# Shaping a nanobody against an AgmX/PglI C-terminal domain-containing protein

The starting design is a nanobody that rests all three of its binding loops, the CDRs, on an AgmX/PglI C-terminal domain-containing protein. All structures and binding effects here are inferred by computation rather than observed.

Target sequence: MERAMTTYSKRMILALCLGGLAGCGGADETHEDHHTDNHTAGHETAPEPDDGLAIEGLMGTISEMAVSRALSPRMGRFAQCFAERYDDLDVVGGRIRFSFRLKTDGTVKWVFPQASTIGDRQTEACLVDVAQGTRFERPRGGEAEFTWPLAFDAPDDIRPPVNWDAARAEDAVAAHRSEVRSNCGRGPFMVTAYVSPGGEVKAAGVSTTEQTSSQGLDCVATAVAEWTMPDPGSYLAKVTFELP

Starting nanobody: QVQLVESGGGLVQTGGSLRLSCAASGRTFSIYAMGWFRQAPGKEREFVSSIFWSVDLTFYANSVKGRFTISRDNAKNTVYLQMNSLKAEDTAVYYCAAQTEPYIYSSSIENYRYWGQGTQVTVSS

Computed backbone of the complex, before any changes:
């Protein structure tokens, strides 16, 4: 642990230059403005009922600026998720798109990886936990849904894995898809995996277009990690494939 | 809709110091990170340093670590690059760049949306 930490974590820590970030305490602030009349401030012409009454099925909104204001200050916390993995997976990197649903008080109702090429469920779960703990400005007119992308490139001095076409995973998918569906639930799942020399799966990440619990994603990643894939040769490969 | 203007370049002797500035204007609320790149004659543009707009998270190329310091002043929408212990190899056009997508780290020019016009730094003996 510390030996790998010395090489990449020192480089990553020095490159990151993280200050002492205090986590959000999850403080619950109840600023309540009571707006009941059409004659208050003329900022809304025909607002949805929001005076303590929520209408089911009606979606609220949150601006792109408000989303950025909530998530931009947490970039150091997201960075830590990748830094903590370097001892065990120095090639980790890629993109994740979160799908969020906010409660009317601005807290996260749910968030999950809608699309991800990170290839490491542990990293993905860490990122989701940071996203889950984010406090947003109150959405207008009900609960809001939105997506948010995040990316991380591995440092330039790390040899990138060999990029495999999804066809390289076809035999493994055919051999295992029924078992995964039975044990973990139906997809669609998108899986990204790192395949070591010899064909072992070193790590796997999982995303889906359907709102789901972390348990289903964990189940899929754990199952895929036990698969045997084609041998990539002398260096690891990275592959993204669907698991319907 | 983001404009970037560099300043502070010039001629400096080996071992000297220089401070570059980059002022951002326009839709600056969309900026996640600012970076510096440089291009020496006959070479490709290369990453130098970056800083996040909202947190003190910085990155440096190995060739400049310990000699260069990036900083920011959000009230002025400005980032700075303090360059110390300058070497002839630091001679280049220095470009300021902005990321408007949330990348934790990227040294790739393709991931920076907006660029300044560059400022020349010449290090002579």
């Amino acid at each position: 642990m510390e030996r790998a930490m010395t090489t990449y974590s020192k480089r990553m820590i020095l490159a990151l230059c993280l200050g002492g970030l205090a986590g959000c305490g999850g403080a619950d602030e109840t600023h309540e403005d009571h707006h009941t009349d059409n004659h208050t401030a003329g900022h809304e012409t025909a607002p949805e009922p929001d005076d303590g009454l929520a209408i089911e099925g009606l979606m609220g909104t949150i601006s792109e600026m408000a989303v950025s204001r909530a998530l931009s200050p947490r970039m150091g916390r997201f960075a830590q998720c990748f830094a903590e993995r370097y001892d065990d997976l120095d090639v980790v990197g890629g993109r994740i798109r979160f799908s969020f649903r906010l409660k009317t008080d601005g807290t996260v109702k749910w968030v999950f990886p809608q699309a991800s090429t990170i290839g490491d469920r542990q990293t993905e779960a860490c990122l989701v936990d940071v996203a889950q703990g984010t406090r947003f400005e109150r959405p207008r007119g009900g609960e809001a849904e939105f997506t948010w992308p995040l990316a991380f490139d591995a440092p330039d001095d790390i040899r990138p894995p060999v990029n495999w076409d999804a066809a390289r995973a076809e035999d493994a998918v055919a051999a295992h898809r029924s078992e995964v569906r039975s044990n973990c639930g139906r997809g669609p799942f998108m899986v990204t995996a790192y395949v070591s020399p010899g064909g072992e799966v070193k790590a796997a990440g999982v995303s889906t277009t359907e709102q789901t619990s972390s348990q289903g994603l964990d189940c899929v990643a754990t199952a895929v990690a036990e698969w045997t894939m084609p041998d990539p040769g002398s260096y690891l490969a990275k592959v993204t494939f669907e698991l319907p | 809709q983001v404009q970037l203007v560099e300043s502070g370049g010039g001629l400096v002797q080996t071992g000297g110091s220089l401070r570059l500035s980059c002022a951002a204007s326009g839709r600056t609320f969309s900026i996640y990170a600012m970076g510096w790149f440089r291009q020496a004659p006959g070479k490709e543009r290369e990453f130098v340093s970056s800083i996040f707009w909202s947190v003190d998270l910085t990155f440096y190329a190995n060739s400049v670590k310990g000699r260069f310091t990036i900083s920011r002043d959000n009230a002025k929408n400005t980032v700075y690059l303090q360059m110390n212990s300058l070497k002839a190899e630091d001679t280049a056009v220095y470009y300021c760049a902005a990321q408007t997508e949330p990348y934790i780290y990227s040294s790739s020019i393709e991931n920076y949306r907006y660029w300044g016009q560059g400022t020349q730094v010449t290090v002579s003996s």

Numbering is sequential along each chain and follows no antibody scheme. In CDR1, binder F29 and Y32 lie against target M65, S72 and W148, while CDR2 meets the target's helices at L16, S72, P73 and M75. CDR3 runs along a target strand, making backbone hydrogen bonds to target A151 and to D153 in the loop beyond. Each candidate is made from, and compared with, the best design so far, called the template.

## CDR3 along the target strand

The first candidate carries I104D. Binder I104 nestles among target F78, A79, F82, L150 and F152, and its backbone pairs with target A151. The predicted binding is greatly weakened relative to the template, and no reliable pose emerges. Burying a carboxylate among these nonpolar side chains probably costs too much lost hydration. The starting design remains the template.

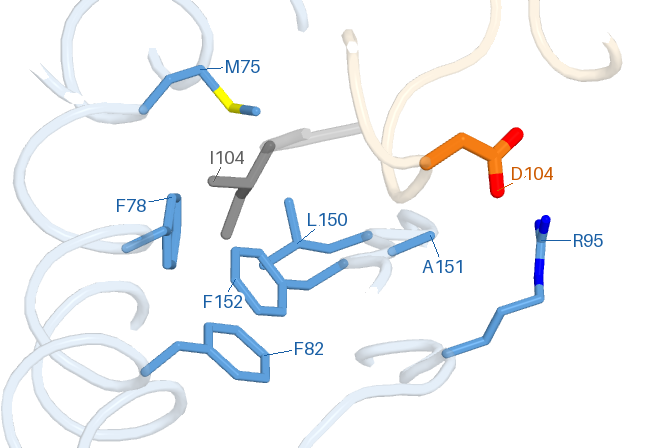
I104D is overlaid on the template's pose near target F78, F82, L150 and F152, with the old side chain gray, the new one orange and the target blue. The close-ups each come from a single predicted structure, whose polar contacts are dashed; the text counts only contacts that most of the models share.

Next come P102G and Y103K. Binder P102 touches target M75, W148, P149 and L150 and shares a backbone hydrogen bond with A151. Binder Y103 lies on target A151 and hydrogen-bonds to R95. With these edits, predicted affinity falls sharply, and the binder cannot be placed with confidence. Glycine may sacrifice both the packing and the stiffness of proline, and lysine may repel target R95, but the two effects cannot be separated. Neither edit is kept.

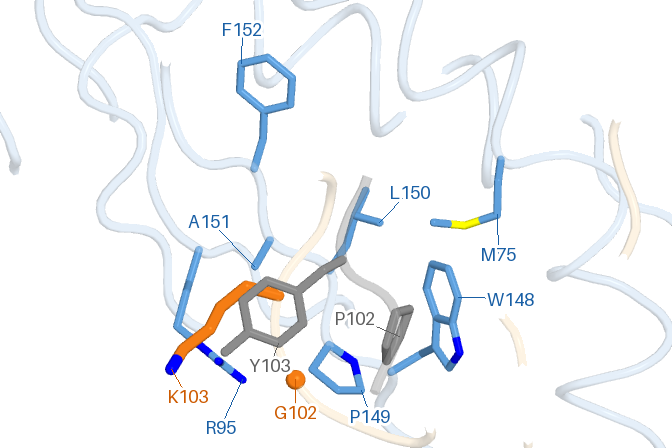
P102G and Y103K are overlaid on the template's pose near target M75, R95, W148 and A151.

D56S alters a CDR2 residue that grazes target L16 and G19, while I104K replaces the isoleucine in the target's nonpolar pocket. This variant is predicted to bind far less strongly and is set aside. It has no dependable pose to inspect, but together with I104D it suggests that the pocket tolerates neither sign of charge.

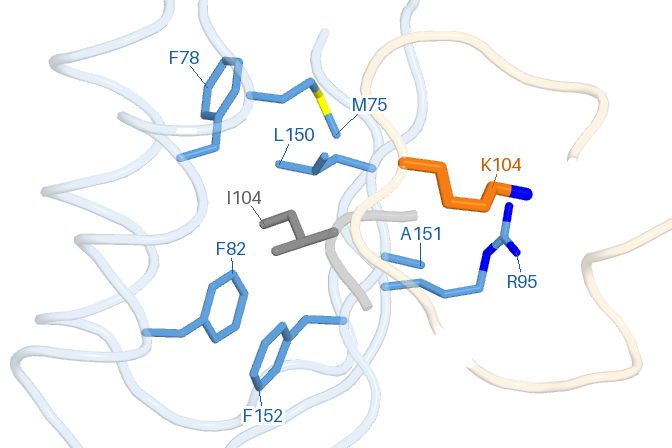
I104K is overlaid on the template's pose among target F78, F82, L150 and F152.

## CDR1, CDR2 and the flanks

Y32D is paired with F59L. Binder Y32 leans on target S72 and W148 and hydrogen-bonds to the latter, and binder F59 rests on target L16. The pair is expected to disfavor complex formation by a wide margin, and it is dropped. No clear binding arrangement is found. Trading an aromatic ring for a short acid beside tryptophan is a plausible cause, though F59L may contribute.

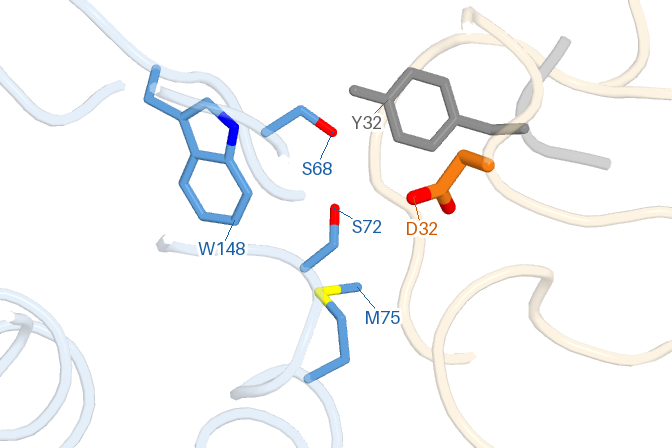
Y32D is shown with target S68, S72, M75 and W148.

The next candidate combines D56K, at the light contact with target L16 and G19, and S106D, which replaces a serine hydrogen-bonded to target D153. Binding is predicted to be much weaker than the template's, so both edits are discarded. The pose is uncertain. An aspartate beside target D153 could turn a hydrogen bond into repulsion, but this candidate cannot show how much each edit matters.

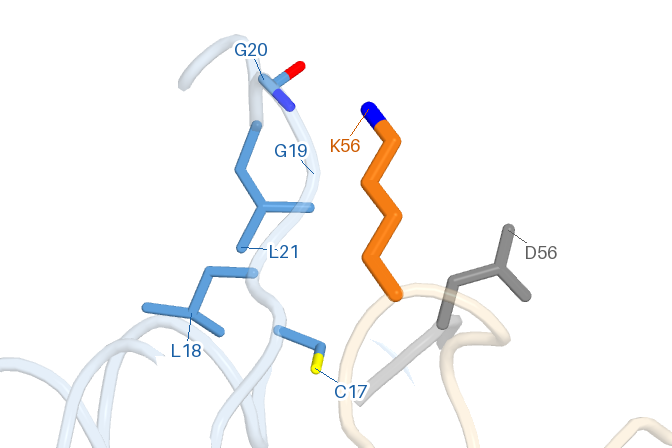
D56K is overlaid on the template's pose beside target C17 through L21.

F52Y and F59V change two CDR2 rings, which touch target M75 and L16 respectively. Through these edits, computed affinity falls, and the template stands. Binder Y52 still meets target M75, but V59 makes no lasting contact. The binder shifts, gaining a hydrogen bond from its S54 to target S72 and losing those from its Y105 backbone and S106 to target D153. Valine may be too short to reach target L16, although the added hydroxyl could also drive the shift.

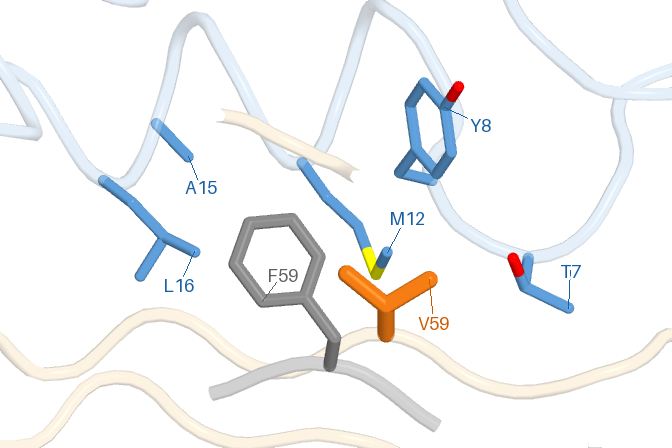
F59V is shown with target M12, A15 and L16.

## Around target R95, A151 and D153

E101T replaces a glutamate that only brushes target P149, and Y103R replaces the tyrosine that contacts target R95 and A151. This variant is predicted to bind more strongly, and it becomes the template. Binder R103 keeps the contact with target A151 and forms a salt bridge with D153, despite lying near the like charge of target R95. Binder T101 has no steady partner. As the pose adjusts, binder Y32 and S54 gain hydrogen bonds to target S68 and S72 respectively. The salt bridge is an appealing explanation, but removing the glutamate may also help.

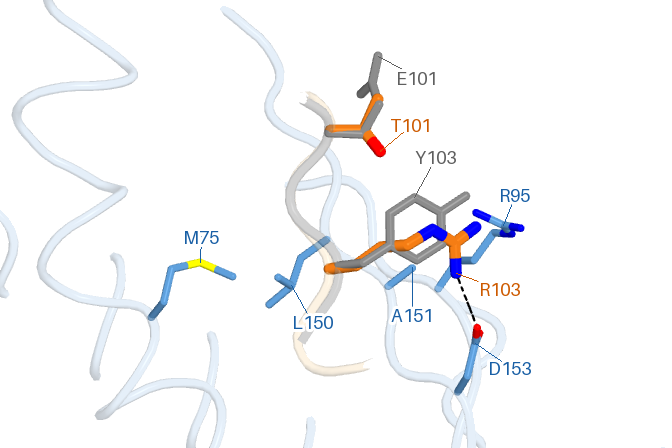
Y103R and E101T are shown near target R95, A151 and D153, with the earlier binder overlaid on the new pose.

On this template, F52L changes the ring against target M75, and I104R changes the residue held by target F78, F82 and their neighbors. Together they are predicted to disfavor complex formation severely, and neither is retained. No trustworthy pose results. Arginine is both bulky and charged, so a mismatch with the pocket is plausible, while the effect of F52L remains unknown.

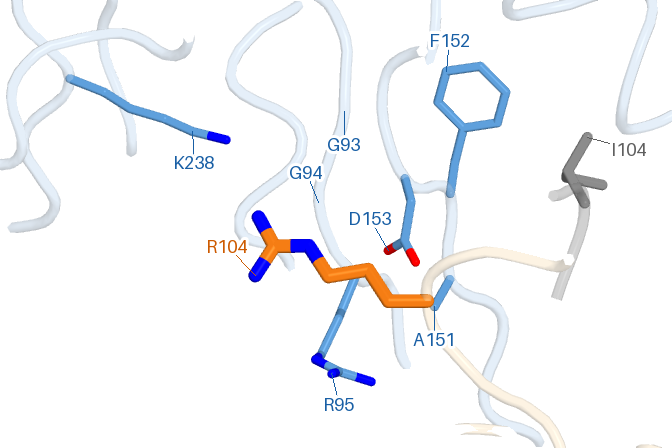
I104R is overlaid on the template's pose near target R95, A151, F152 and D153.

I31V trims a CDR1 residue that skims target S72, and R103K replaces the arginine bridging to target D153. Predicted binding is weakened, so the template is unchanged. The pose moves, bringing binder L57 against target A15, while binder V31 remains marginal. Binder K103 touches target A151 and D153 without a salt bridge and is still near target R95. Positive charge alone may be insufficient, since arginine reaches farther and offers more hydrogen-bond donors, though I31V is not ruled out.

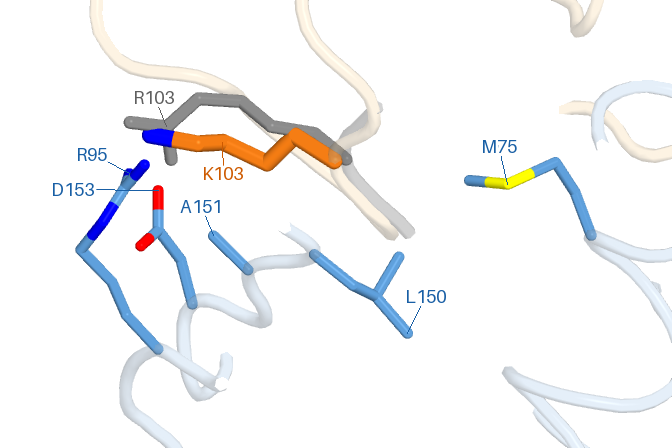
R103K is shown with target R95, A151 and D153.

R103G edits the same arginine, this time alongside T58V, at a faint contact with target A15. With this pair, modelled affinity falls steeply, and the template stays. Binder V58 remains peripheral, and G103 only grazes target M75, L150 and A151. In the shifted pose, binder I104 exchanges target F82 for M75, and binder S54 loses its hydrogen bond to target S72. Glycine removes the salt bridge and may loosen the loop enough to unseat its neighbor, although T58V could share the cost.

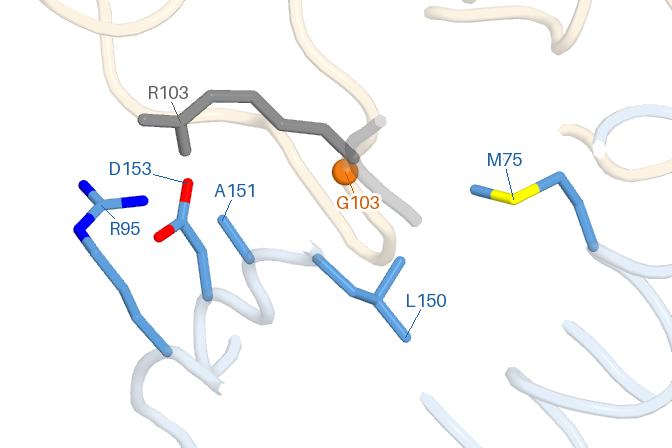
R103G is shown with target M75, L150, A151 and D153.

## The rim and the pocket

S107T adds a methyl group to a CDR3 serine that hydrogen-bonds to target D156. The variant is expected to bind more strongly and becomes the template, with T101 and R103 retained. Binder T107 keeps the hydrogen bond, and the pose shifts. The contacts do not explain the gain, though threonine's branched side chain may steady the loop.

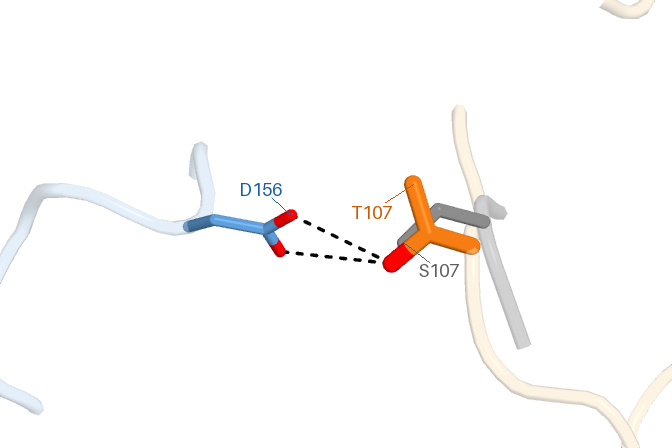
S107T is shown with target D156.

Q99L and N111F make two polar CDR3 residues nonpolar. Binder Q99 has no consistent target contact, and N111 only just reaches target D153. The edits are predicted to disfavor complex formation and are left behind. Neither new side chain settles on the target, although binder F59 meets target A15 as the pose moves. Direct contacts offer little explanation, so an altered loop shape is one possibility.

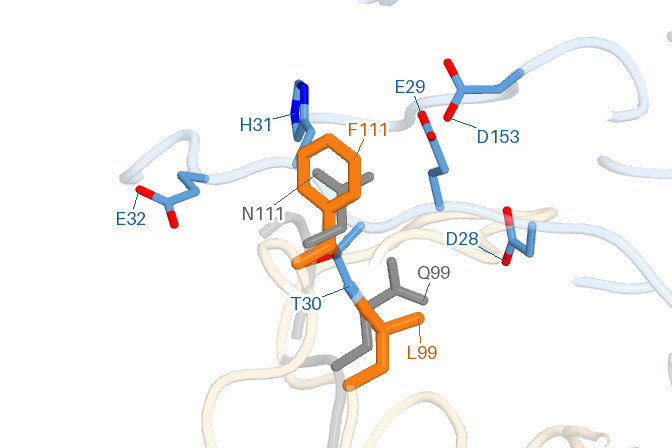
N111F and Q99L are shown with target D28 through E32 and D153.

D56K now appears alone, replacing an aspartate that lightly touches target L16 in this template. Predicted binding is weakened, and the edit is not kept. Binder K56 rests against target G19 in a shifted pose, which does not account for the loss. The larger drop when S106D accompanies it suggests that S106D carries its own cost, though the templates differ.

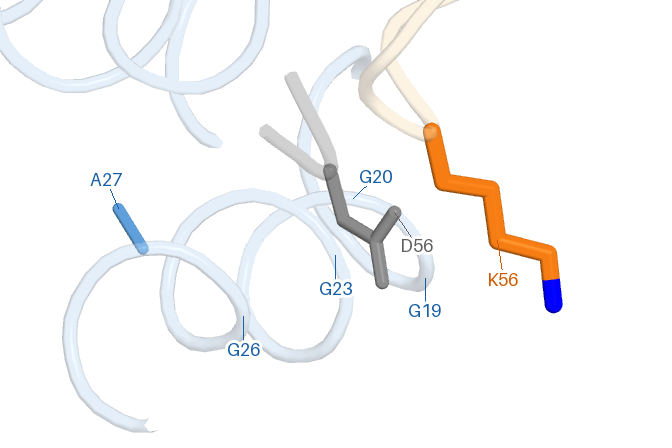
D56K is shown with target G19, G20 and G23.

F52Y adds a hydroxyl to the ring against target M75, and I104T puts a smaller, polar residue at the position facing target F78, F82, L150 and F152. With these edits, expected affinity falls sharply, and the template is retained. No convincing pose is found. F52Y also occurs in an earlier candidate that keeps a pose, so suspicion falls mainly on I104T. Threonine branches like isoleucine but probably underfills the pocket and buries a hydroxyl.

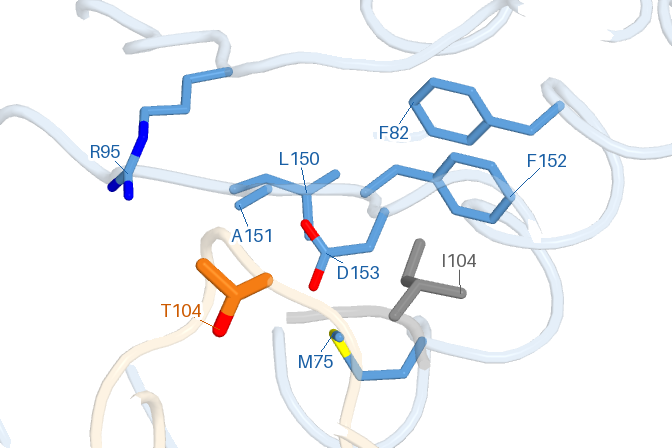
I104T is overlaid on the template's pose near target F82, L150 and F152.

## The interface as a whole

The best design carries E101T, Y103R and S107T, and it is predicted to bind far better than the starting nanobody.

Its sequence: QVQLVESGGGLVQTGGSLRLSCAASGRTFSIYAMGWFRQAPGKEREFVSSIFWSVDLTFYANSVKGRFTISRDNAKNTVYLQMNSLKAEDTAVYYCAAQTTPRIYSTSIENYRYWGQGTQVTVSS

The complex is modelled with confidence. CDR3 keeps its backbone pairing with target A151, binder Y105 rests on target P155, and binder R27 forms a salt bridge with target E64.

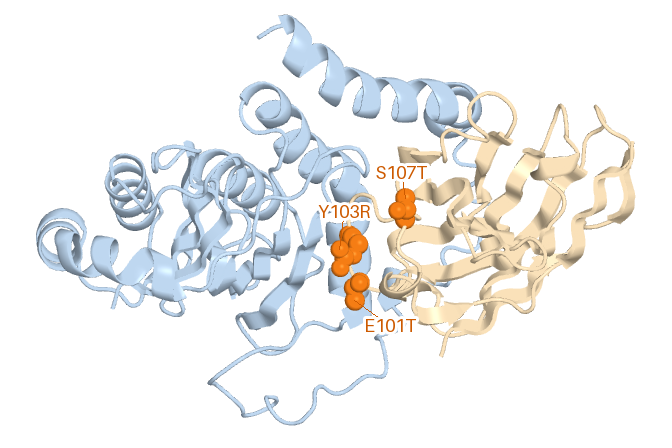
The whole complex shows the target in pale blue and the binder in pale orange, with the E101T, Y103R and S107T side chains as orange spheres.

For this target, the predictions favor a CDR3 that pairs with the strand at target A151 and fills the neighboring pocket with a nonpolar side chain, isoleucine at binder position 104. Around it, they favor proline at 102, arginine at 103 to reach target D153, and threonine at 107 to hydrogen-bond with target D156. Only the gain at 107 is isolated by a single edit. The favored design also keeps aromatic binder Y32 and F52 against target W148 and M75.

The predictions argue against charged or small polar residues at binder position 104 and against lysine at 56. Less certainly, because the edits come in pairs, they disfavor glycine at 102 or 103, lysine at 103, aspartate at 32 or 106, smaller side chains at 59, and nonpolar replacements at 99 and 111.